The binder covers a surface built mostly from the strands of its target, a YraN family protein, together with neighbouring loops and part of a helix. Aromatic and aliphatic side chains lie there among polar and charged groups. The binder is a 69-residue minibinder that lays two helices across them.

Target sequence: MNYMRKLNSREIGAKYELLVKNYLLDKQYEIIETNFRTKNGEIDIIAKAGEYLVFAEVKYRSKNQYGTPKEAVTLQKQRRIISTAKQYLFATQLDAFCRFDVIEVFGNEHINHIVNAFEEA

Starting binder sequence: MTRRERLLAREVLVGSADQIGQHAAFIERRERSGKPLSLSELAFILGAMAWYLGRAVEALRQLEEDARQ

Structure prediction before any mutation:
């Protein structure tokens, strides 16, 4: 019998980050870095998937609803993620195709992974 | 269609198909565990599967059209 205990927000965040990391590892992603920060913003997960360097935003969802990736990440947030990704690429000199994913994690531990949720404009 | 665009379309196709399978497996696991999903959870998951199917079909159409050109 495993009832979900009430966790504070930091504990919930850590749990969901671990769930997403394990999900990505199971999908053969190579996790390069987590919680990458610059003055312009932060990226929750940076991973490699084949020829793609994947910048993933992780969203906790406590509601069951039909979701679209664009509604989950505002244009302002998308711009911050893109800017931060460019700083990462400049600093590391990596030569890879870039992709921006959204990974939704639900209270029942379901994961909804949206490949190429938004693109550079 | 560039090589990059073709590769991305295939990633979307394969990724969307994978998500359909993952969603179906999640429903099955919850049923086996004796903790069935609520109707609203089922509606969300089934709707997401339908959305991924649409993404996959569109990616496939793009790849088919490119192959003709």
């Amino acid at each position: 019998m495993n009832y979900m205990r009430k966790l504070n927000s930091r504990e919930i965040g850590a749990k969901y980050e671990l769930l997403v990391k394990n999900y990505l590892l199971d999908k053969q992603y190579e996790i390069i870095e987590t919680n990458f920060r610059t003055k312009n913003g932060e990226i929750d997960i940076i991973a490699k998937a084949g020829e793609y360097l994947v910048f993933a935003e992780v969203k906790y969802r406590s509601k069951n609803q039909y979701g679209t990736p664009k509604e989950a990440v505002t244009l302002q947030k998308q711009r911050r993620i893109i800017s931060t990704a460019k700083q990462y690429l400049f600093a590391t000199q990596l030569d890879a195709f870039c992709r921006f994913d959204v990974i939704e994690v639900f209270g029942n531990e379901h994961i909804n992974h949206i490949v190429n949720a938004f693109e550079e404009a | 269609m560039t090589r990059r665009e073709r590769l991305l379309a295939r990633e979307v196709l394969v990724g969307s198909a994978d998500q359909i399978g993952q969603h179906a497996a999640f429903i099955e696991r919850r049923e086996r565990s004796g903790k069935p999903l609520s109707l609203s959870e089922l509606a969300f998951i089934l709707g997401a599967m339908a959305w991924y199917l649409g993404r996959a079909v569109e990616a496939l159409r793009q790849l088919e059209e490119d192959a003709r050109q």

All structures and binding effects described here are computed, and none has been measured. Each design is made from, and compared with, the best one so far, called the template. Both chains start with a Tyr52, so watch which chain is named.

## Design 1: positions 26, 30 and 47

Problem: Suppose the binder receives Phe26→Lys, Arg30→Lys and Gly47→Ala. What happens to binding?

Solution: Predicted binding decreases sharply. In helix 1, Phe26 rests against target Asn108, Glu109 and His110, whereas lysine keeps only His110. Positions 30 and 47 have little contact before or after. Elsewhere, hydrogen bonds to target Asn108 and Asn112 are lost. Removing the broad ring is a plausible cause, but the mutations cannot be judged separately.

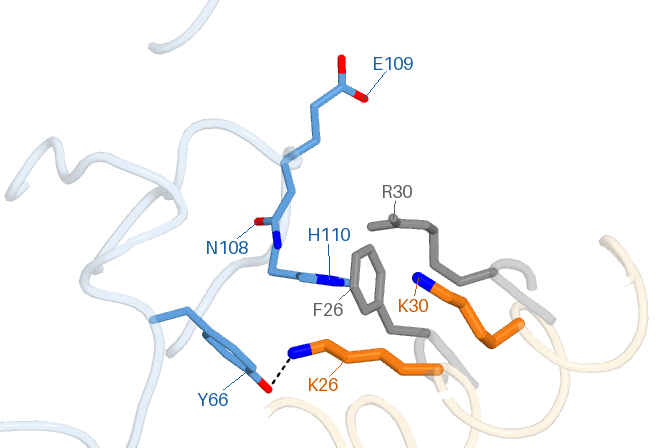
Phe26→Lys and Arg30→Lys near target Asn108, Glu109 and His110, with old side chains gray, new ones orange and target residues blue. Dashes in these pictures mark polar contacts in a single prediction; only those that persist from model to model count as bonds in the text.

## Design 2: position 43

Problem: What does Ala43→Glu do to binding?

Solution: Nothing notable; predicted binding holds steady. Neither residue makes lasting contact with the target from this helix 2 position, so the added charge probably has little to act on. The template keeps alanine.

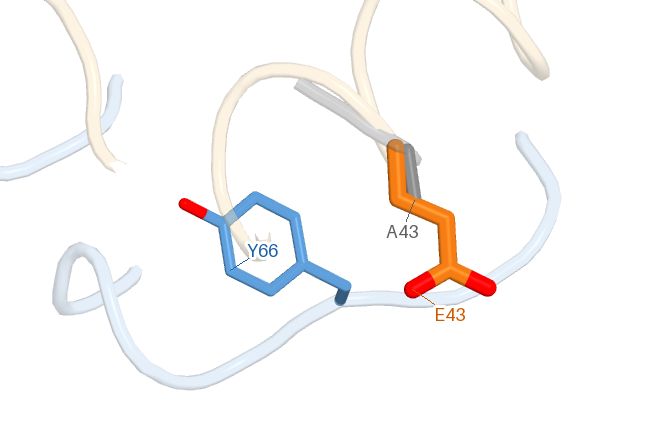
Ala43→Glu, shown with target Tyr66.

## Design 3: position 35

Problem: Is Lys35→Glu an upgrade?

Solution: No, the prediction is more of a sidegrade. This residue lies in the loop between the binder's helices and has no stable target contact with either charge. Lysine stays.

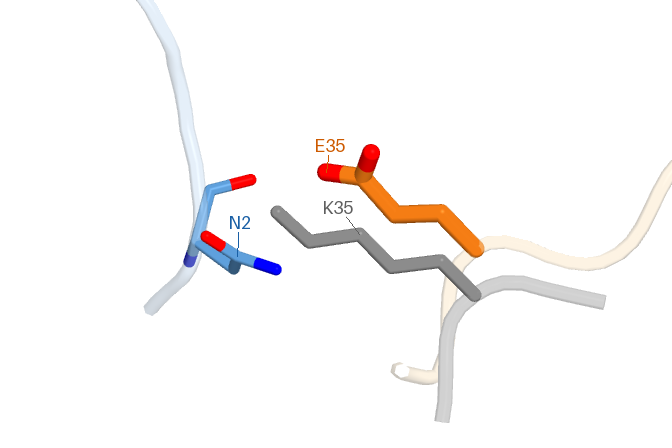
Lys35→Glu, shown with target Asn2.

## Design 4: position 7

Problem: Would the Leu7→Gln variant be a stronger or a weaker candidate for binding the target?

Solution: Neither; it is predicted to be equivalent and is not kept. Leu7 in helix 1 leans on target Phe97, while the polar glutamine only grazes target Tyr52. The leucine's hydrophobic contact appears dispensable here.

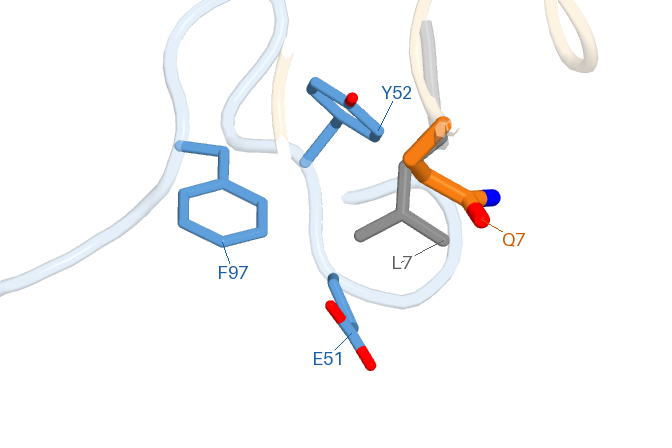
Leu7→Gln beside target Glu51, Tyr52 and Phe97.

## Design 5: position 51

Problem: What happens to binding if Trp51→Ile is introduced?

Solution: Computed binding decreases. From helix 2, the large tryptophan ring lies against target Ile114, but isoleucine finds no consistent partner. Both are hydrophobic, which suggests that reach and shape matter at this position.

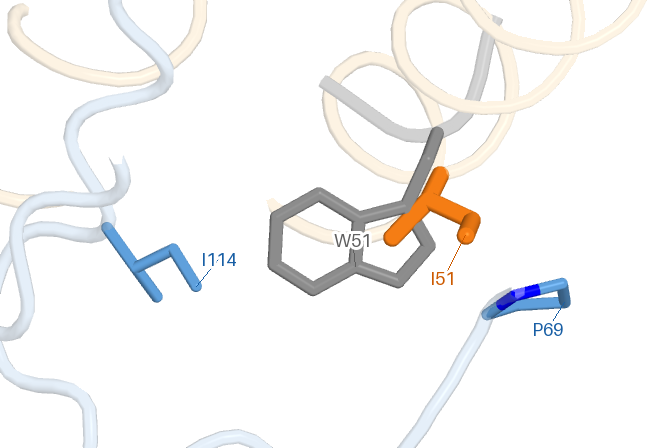
Trp51→Ile with target Pro69 and Ile114.

## Design 6: position 19

Problem: What does Gln19→Asp do to binding?

Solution: It greatly weakens predicted binding. Gln19 in helix 1 hydrogen-bonds to target Tyr23 and the backbone of target His113, and also nestles against that histidine. With aspartate, the binder cannot be placed reliably. A shorter, negatively charged side chain with no hydrogen to donate probably cannot reproduce the amide's interactions.

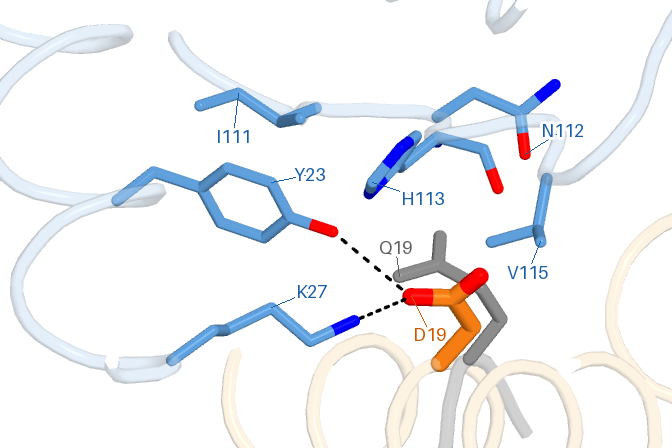
Gln19→Asp among target Tyr23, Lys27, Asn112 and His113.

## Design 7: positions 4, 19 and 41

Problem: Is the combination of Arg4→Tyr, Gln19→Tyr and Glu41→Met an upgrade?

Solution: No, it is a large predicted downgrade. In the template, Arg4 in helix 1 contacts target Tyr52 and Phe97, Gln19 links target Tyr23 and His113, and Glu41 in helix 2 hydrogen-bonds to target Asn108. The variant's placement is too uncertain to reveal new contacts. Design 6 makes the loss of Gln19 a suspect, though the other mutations may contribute.

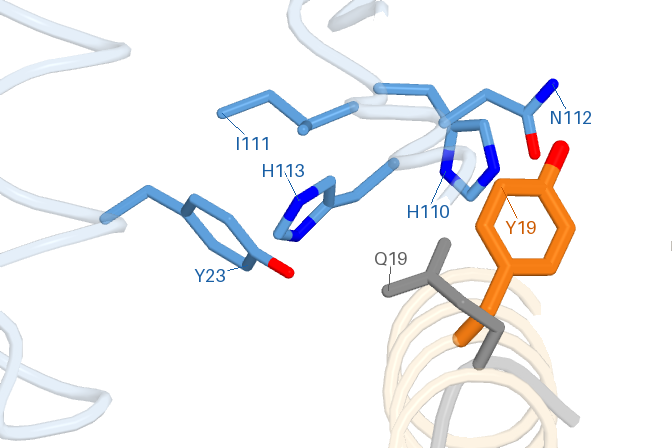
Gln19→Tyr, with the variant overlaid on the template's pose, near target Tyr23, Asn112 and His113.

## Design 8: position 11

Problem: Would Glu11→Arg make a stronger or a weaker candidate?

Solution: Much weaker, according to the prediction. Glu11 in helix 1 sits against target Tyr52 and forms a salt bridge with target Arg99. Arginine preserves the tyrosine contact but brings a positive charge close to Arg99, so repulsion is the likely penalty.

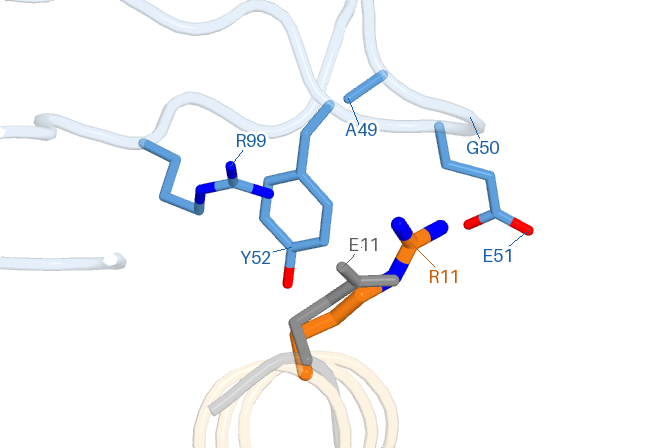
Glu11→Arg beside target Glu51, Tyr52 and Arg99.

## Design 9: position 51

Problem: Suppose the mutation is Trp51→Met. What happens to binding?

Solution: Predicted binding decreases. Methionine meets target Pro69 instead of Ile114, and added packing by binder Leu7 and Tyr52 does not make up the difference. Together with the isoleucine result, this suggests that the broad ring supplies a fit that smaller hydrophobic side chains miss.

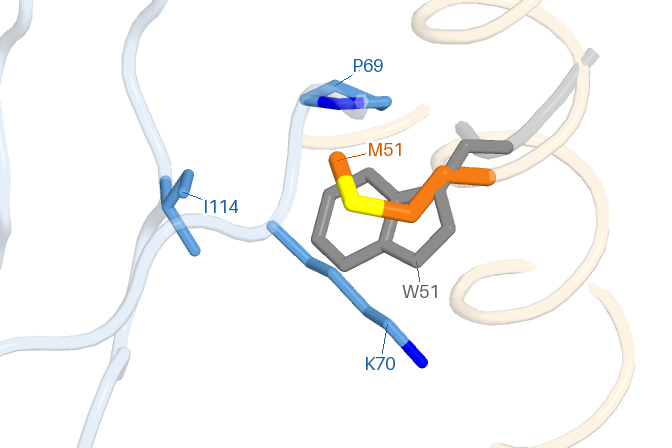
Trp51→Met with target Pro69, Lys70 and Ile114.

## Design 10: positions 37, 44 and 55

Problem: What do Leu37→Ile, Phe44→Tyr and Arg55→Phe do to binding?

Solution: They weaken modelled binding severely, leaving no trustworthy arrangement of the complex. In the template, loop residue Leu37 brushes target Asn108. On helix 2, Phe44 lies against target Tyr66 and Phe106, while Arg55 hydrogen-bonds to the target backbone at Val115 and Asn116. A phenylalanine side chain cannot make those bonds, which may explain the result, although no design tests that mutation alone.

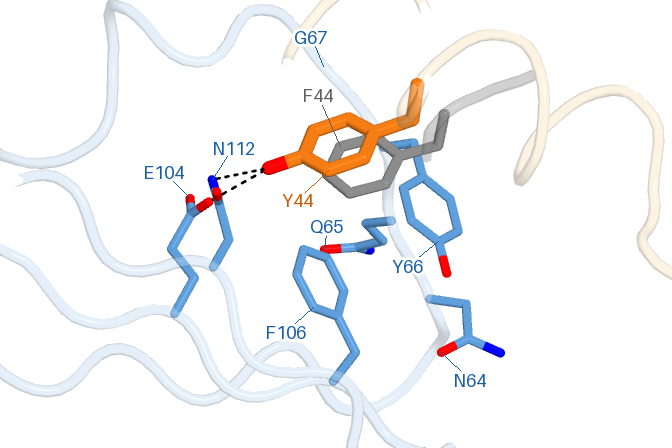
Phe44→Tyr among target Tyr66, Glu104, Phe106 and Asn112.

## Design 11: position 4

Problem: Is Arg4→Leu an upgrade?

Solution: Yes, a predicted upgrade, and it becomes the template. Arg4 has a backbone hydrogen bond with target Tyr52 and rests on target Phe97, whereas leucine only skims Phe97. Binder Tyr52 also trades its hydrogen bond to target Asn112 for packing against His113. An uncharged side chain that favors helices may suit this aromatic patch, but the contacts do not explain the gain.

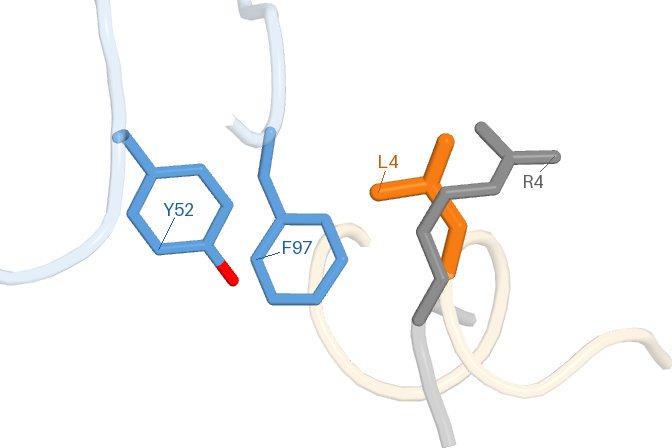
Arg4→Leu beside target Tyr52 and Phe97.

## Design 12: position 11

Problem: With Leu4 in place, would the Glu11→Arg variant be a stronger or a weaker candidate?

Solution: It is again predicted to be far weaker. The glutamate that pairs with target Arg99 is gone, and this time no dependable pose emerges. The repulsion suggested by design 8 remains a reasonable explanation.

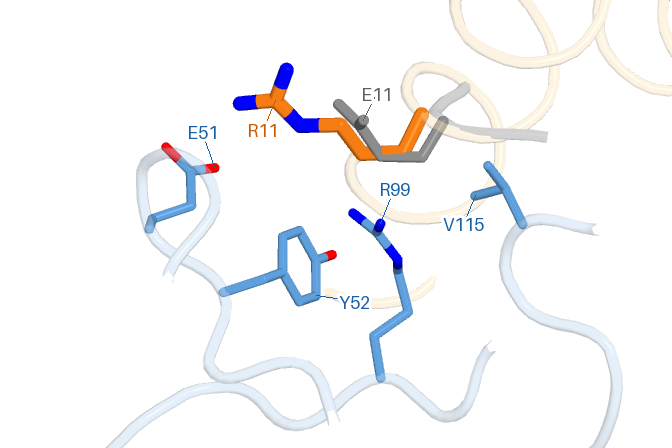
Glu11→Arg with target Glu51, Tyr52, Arg99 and Val115.

## Design 13: positions 8, 19 and 52

Problem: What happens to binding when the binder takes on Leu8→Arg, Gln19→Asn and Tyr52→Arg?

Solution: Computed binding falls steeply, and the binder's placement becomes uncertain. Leu8 in helix 1 ordinarily touches target Tyr52, Arg99 and Asn116, while binder Gln19 and Tyr52 both hydrogen-bond to the backbone of target His113. Arginine at position 8 might repel Arg99, and asparagine might be too short to replace glutamine, but their effects cannot be separated.

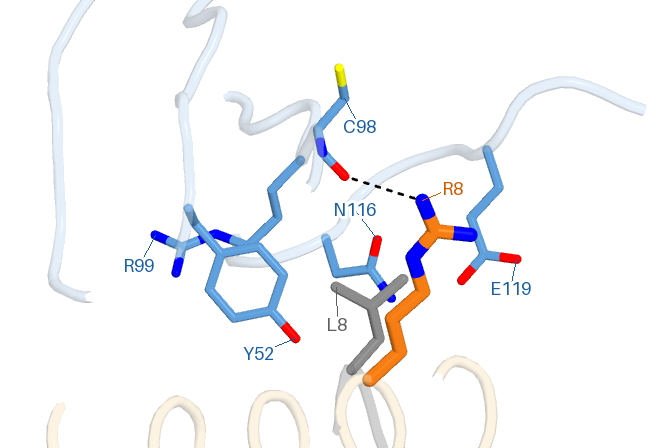
Leu8→Arg among target Tyr52, Arg99, Asn116 and Glu119.

## Design 14: position 11

Problem: What does Glu11→Ala do to binding?

Solution: It strengthens predicted binding, and Ala11 joins Leu4 in the template. Alanine gives up the salt bridge with target Arg99 but still touches target Tyr52. Among other shifts, binder Arg3 now packs against target Phe97, and binder Leu7 against target Tyr52.

The harm from arginine therefore does not mean that glutamate is needed. Pairing charges means stripping some water from them, and a small, neutral residue may avoid that cost while letting the helix settle.

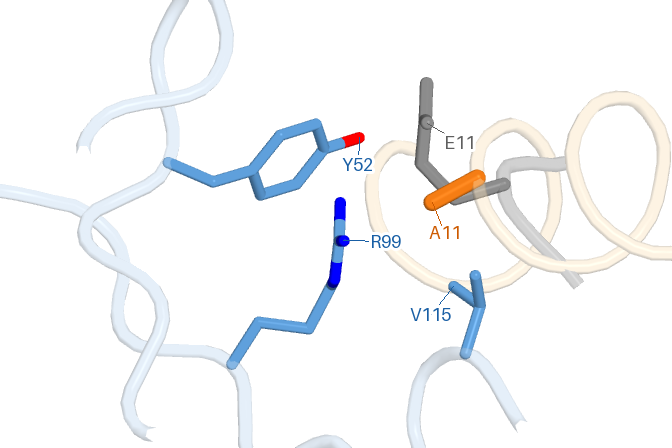
Glu11→Ala beside target Tyr52, Arg99 and Val115.

## Design 15: positions 7, 44 and 52

Problem: Is a binder with Leu7→Met, Phe44→Tyr and Tyr52→His an upgrade?

Solution: Yes, it is computed to be an upgrade, and all three mutations enter the template. Met7 retains leucine's contacts with target Tyr52 and Phe97 and also reaches Glu51. Tyr44 keeps the ring packing against target Tyr66, Phe106 and His110 and adds a hydrogen bond to Glu104, a natural partner for its hydroxyl. On helix 2, His52 still hydrogen-bonds to target Asn112, but loses the packing there and the bond to the His113 backbone.

No single mutation can take the credit. Phe44→Tyr also appears in design 10, showing that a poor combination need not rule out each of its parts.

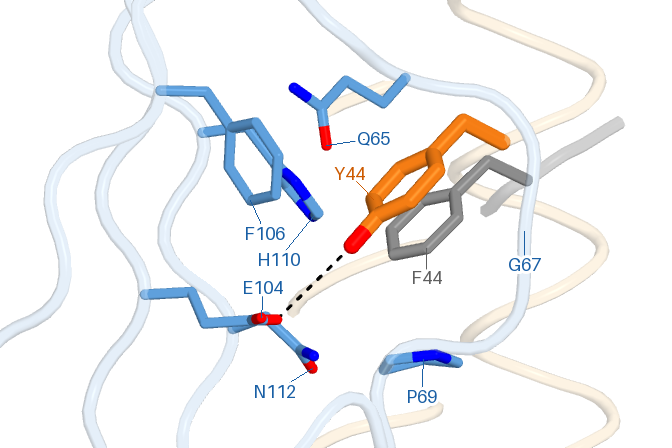
Phe44→Tyr with target Glu104, Phe106, His110 and Asn112.

## Design 16: positions 18, 37 and 41

Problem: Would Asp18→Asn, Leu37→Val and Glu41→Val give a stronger or a weaker candidate?

Solution: A far weaker one, as modelled. Asp18 in helix 1 forms a salt bridge with target Lys27, Glu41 hydrogen-bonds to target Asn108, and Leu37 lightly touches that asparagine. None of the replacements holds a target contact, and binder Phe26 also loses its packing against target Asn108 and Glu109. Removing the acidic groups probably matters, though each one's share is unknown.

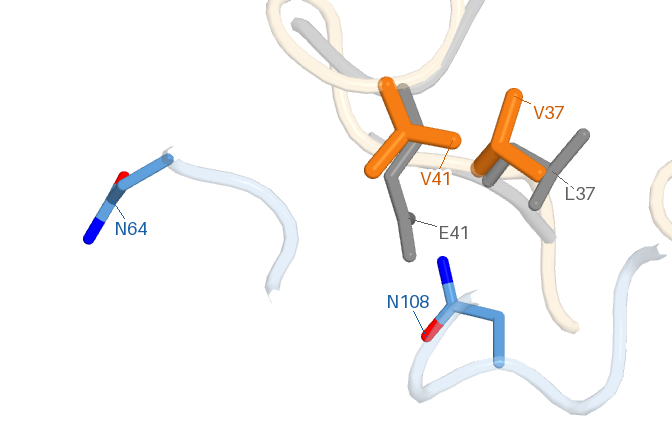
Glu41→Val and Leu37→Val with target Asn64 and Asn108.

## Design 17: positions 8, 26 and 40

Problem: Suppose Leu8→Gln, Phe26→Gln and Ser40→Glu arrive together. What happens to binding?

Solution: Binding is expected to decrease. Gln8 gains a backbone hydrogen bond with target Tyr52 but loses leucine's packing against it and Arg99. Gln26 retains only target His110, and position 40 shifts a faint contact from target Tyr66 to Asn64. The bond between binder Tyr44 and target Glu104 also disappears. Reduced hydrophobic packing is a plausible, unproven cause.

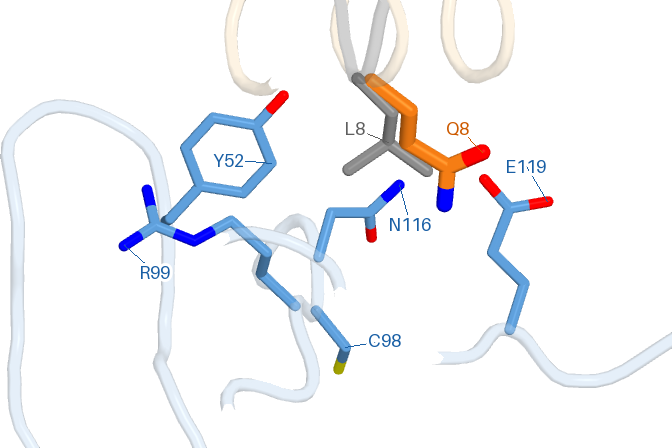
Leu8→Gln among target Tyr52, Arg99, Asn116 and Glu119.

## Design 18: position 4

Problem: What does Leu4→Val do to binding?

Solution: Nothing notable; computed binding is about level. In this template Leu4 rests on target Phe97, and valine does likewise, although binder Leu8 loses touch with target Glu119. Either aliphatic residue seems adequate, and leucine stays.

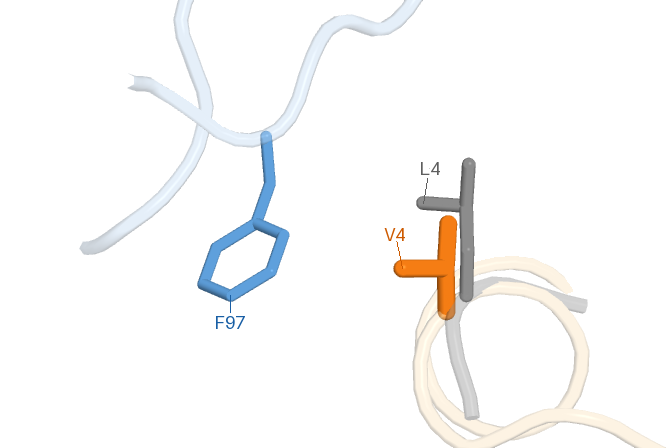
Leu4→Val beside target Phe97.

## Design 19: position 40

Problem: Is Ser40→Val an upgrade?

Solution: No, it is a predicted sidegrade and is not adopted. Ser40 in helix 2 scarcely reaches target Tyr66, and valine makes no persistent contact, so there seems to be little at stake.

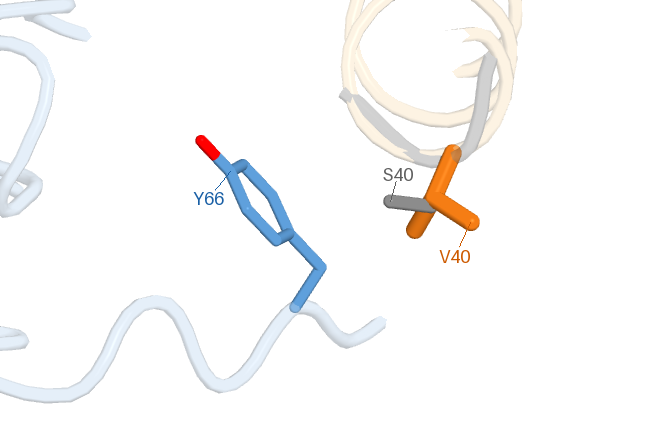
Ser40→Val, shown with target Tyr66.

## What the predictions favor

Design 15 is the best overall, carrying Arg4→Leu, Leu7→Met, Glu11→Ala, Phe44→Tyr and Tyr52→His. Its predicted binding is far better than the starting binder's, and its interface is modelled with confidence.

Final binder sequence: MTRLERMLARAVLVGSADQIGQHAAFIERRERSGKPLSLSELAYILGAMAWHLGRAVEALRQLEEDARQ

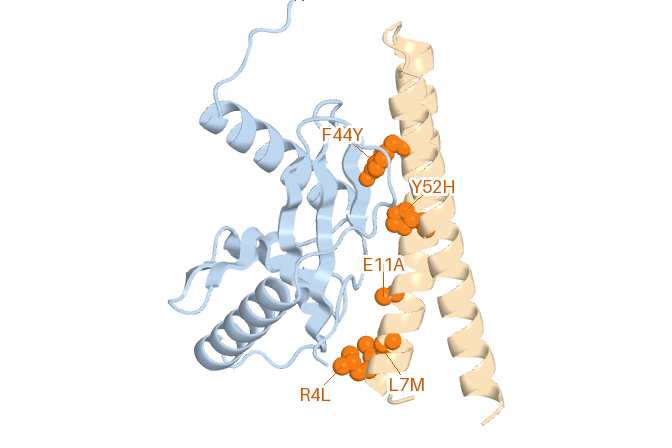
The whole final complex, with the target pale blue, the binder pale orange and side chains that differ from the start as orange spheres.

On binder helix 1, the predictions favor uncharged, hydrophobic residues facing target Tyr52 and Phe97: leucine or valine at position 4, alanine at 11 and probably leucine at 8. Position 7 carries methionine but seems more tolerant. Farther along, they favor glutamine at 19 for hydrogen bonds to target Tyr23 and His113.

On helix 2, they favor tryptophan at 51 against target Ile114. The best combination also has tyrosine at 44, joining aromatic packing with a hydrogen bond to target Glu104, and histidine at 52, bonding to target Asn112. Evidence from combined mutations only supports keeping the binder's acidic Asp18 and Glu41, aromatic Phe26 and hydrogen-bond donor Arg55. The single mutations at 35, 40 and 43 offer no notable gain.

The changes that the predictions most clearly advise against are a positive charge at binder position 11 beside target Arg99, a short acid in place of Gln19, and a smaller hydrophobic side chain in place of Trp51.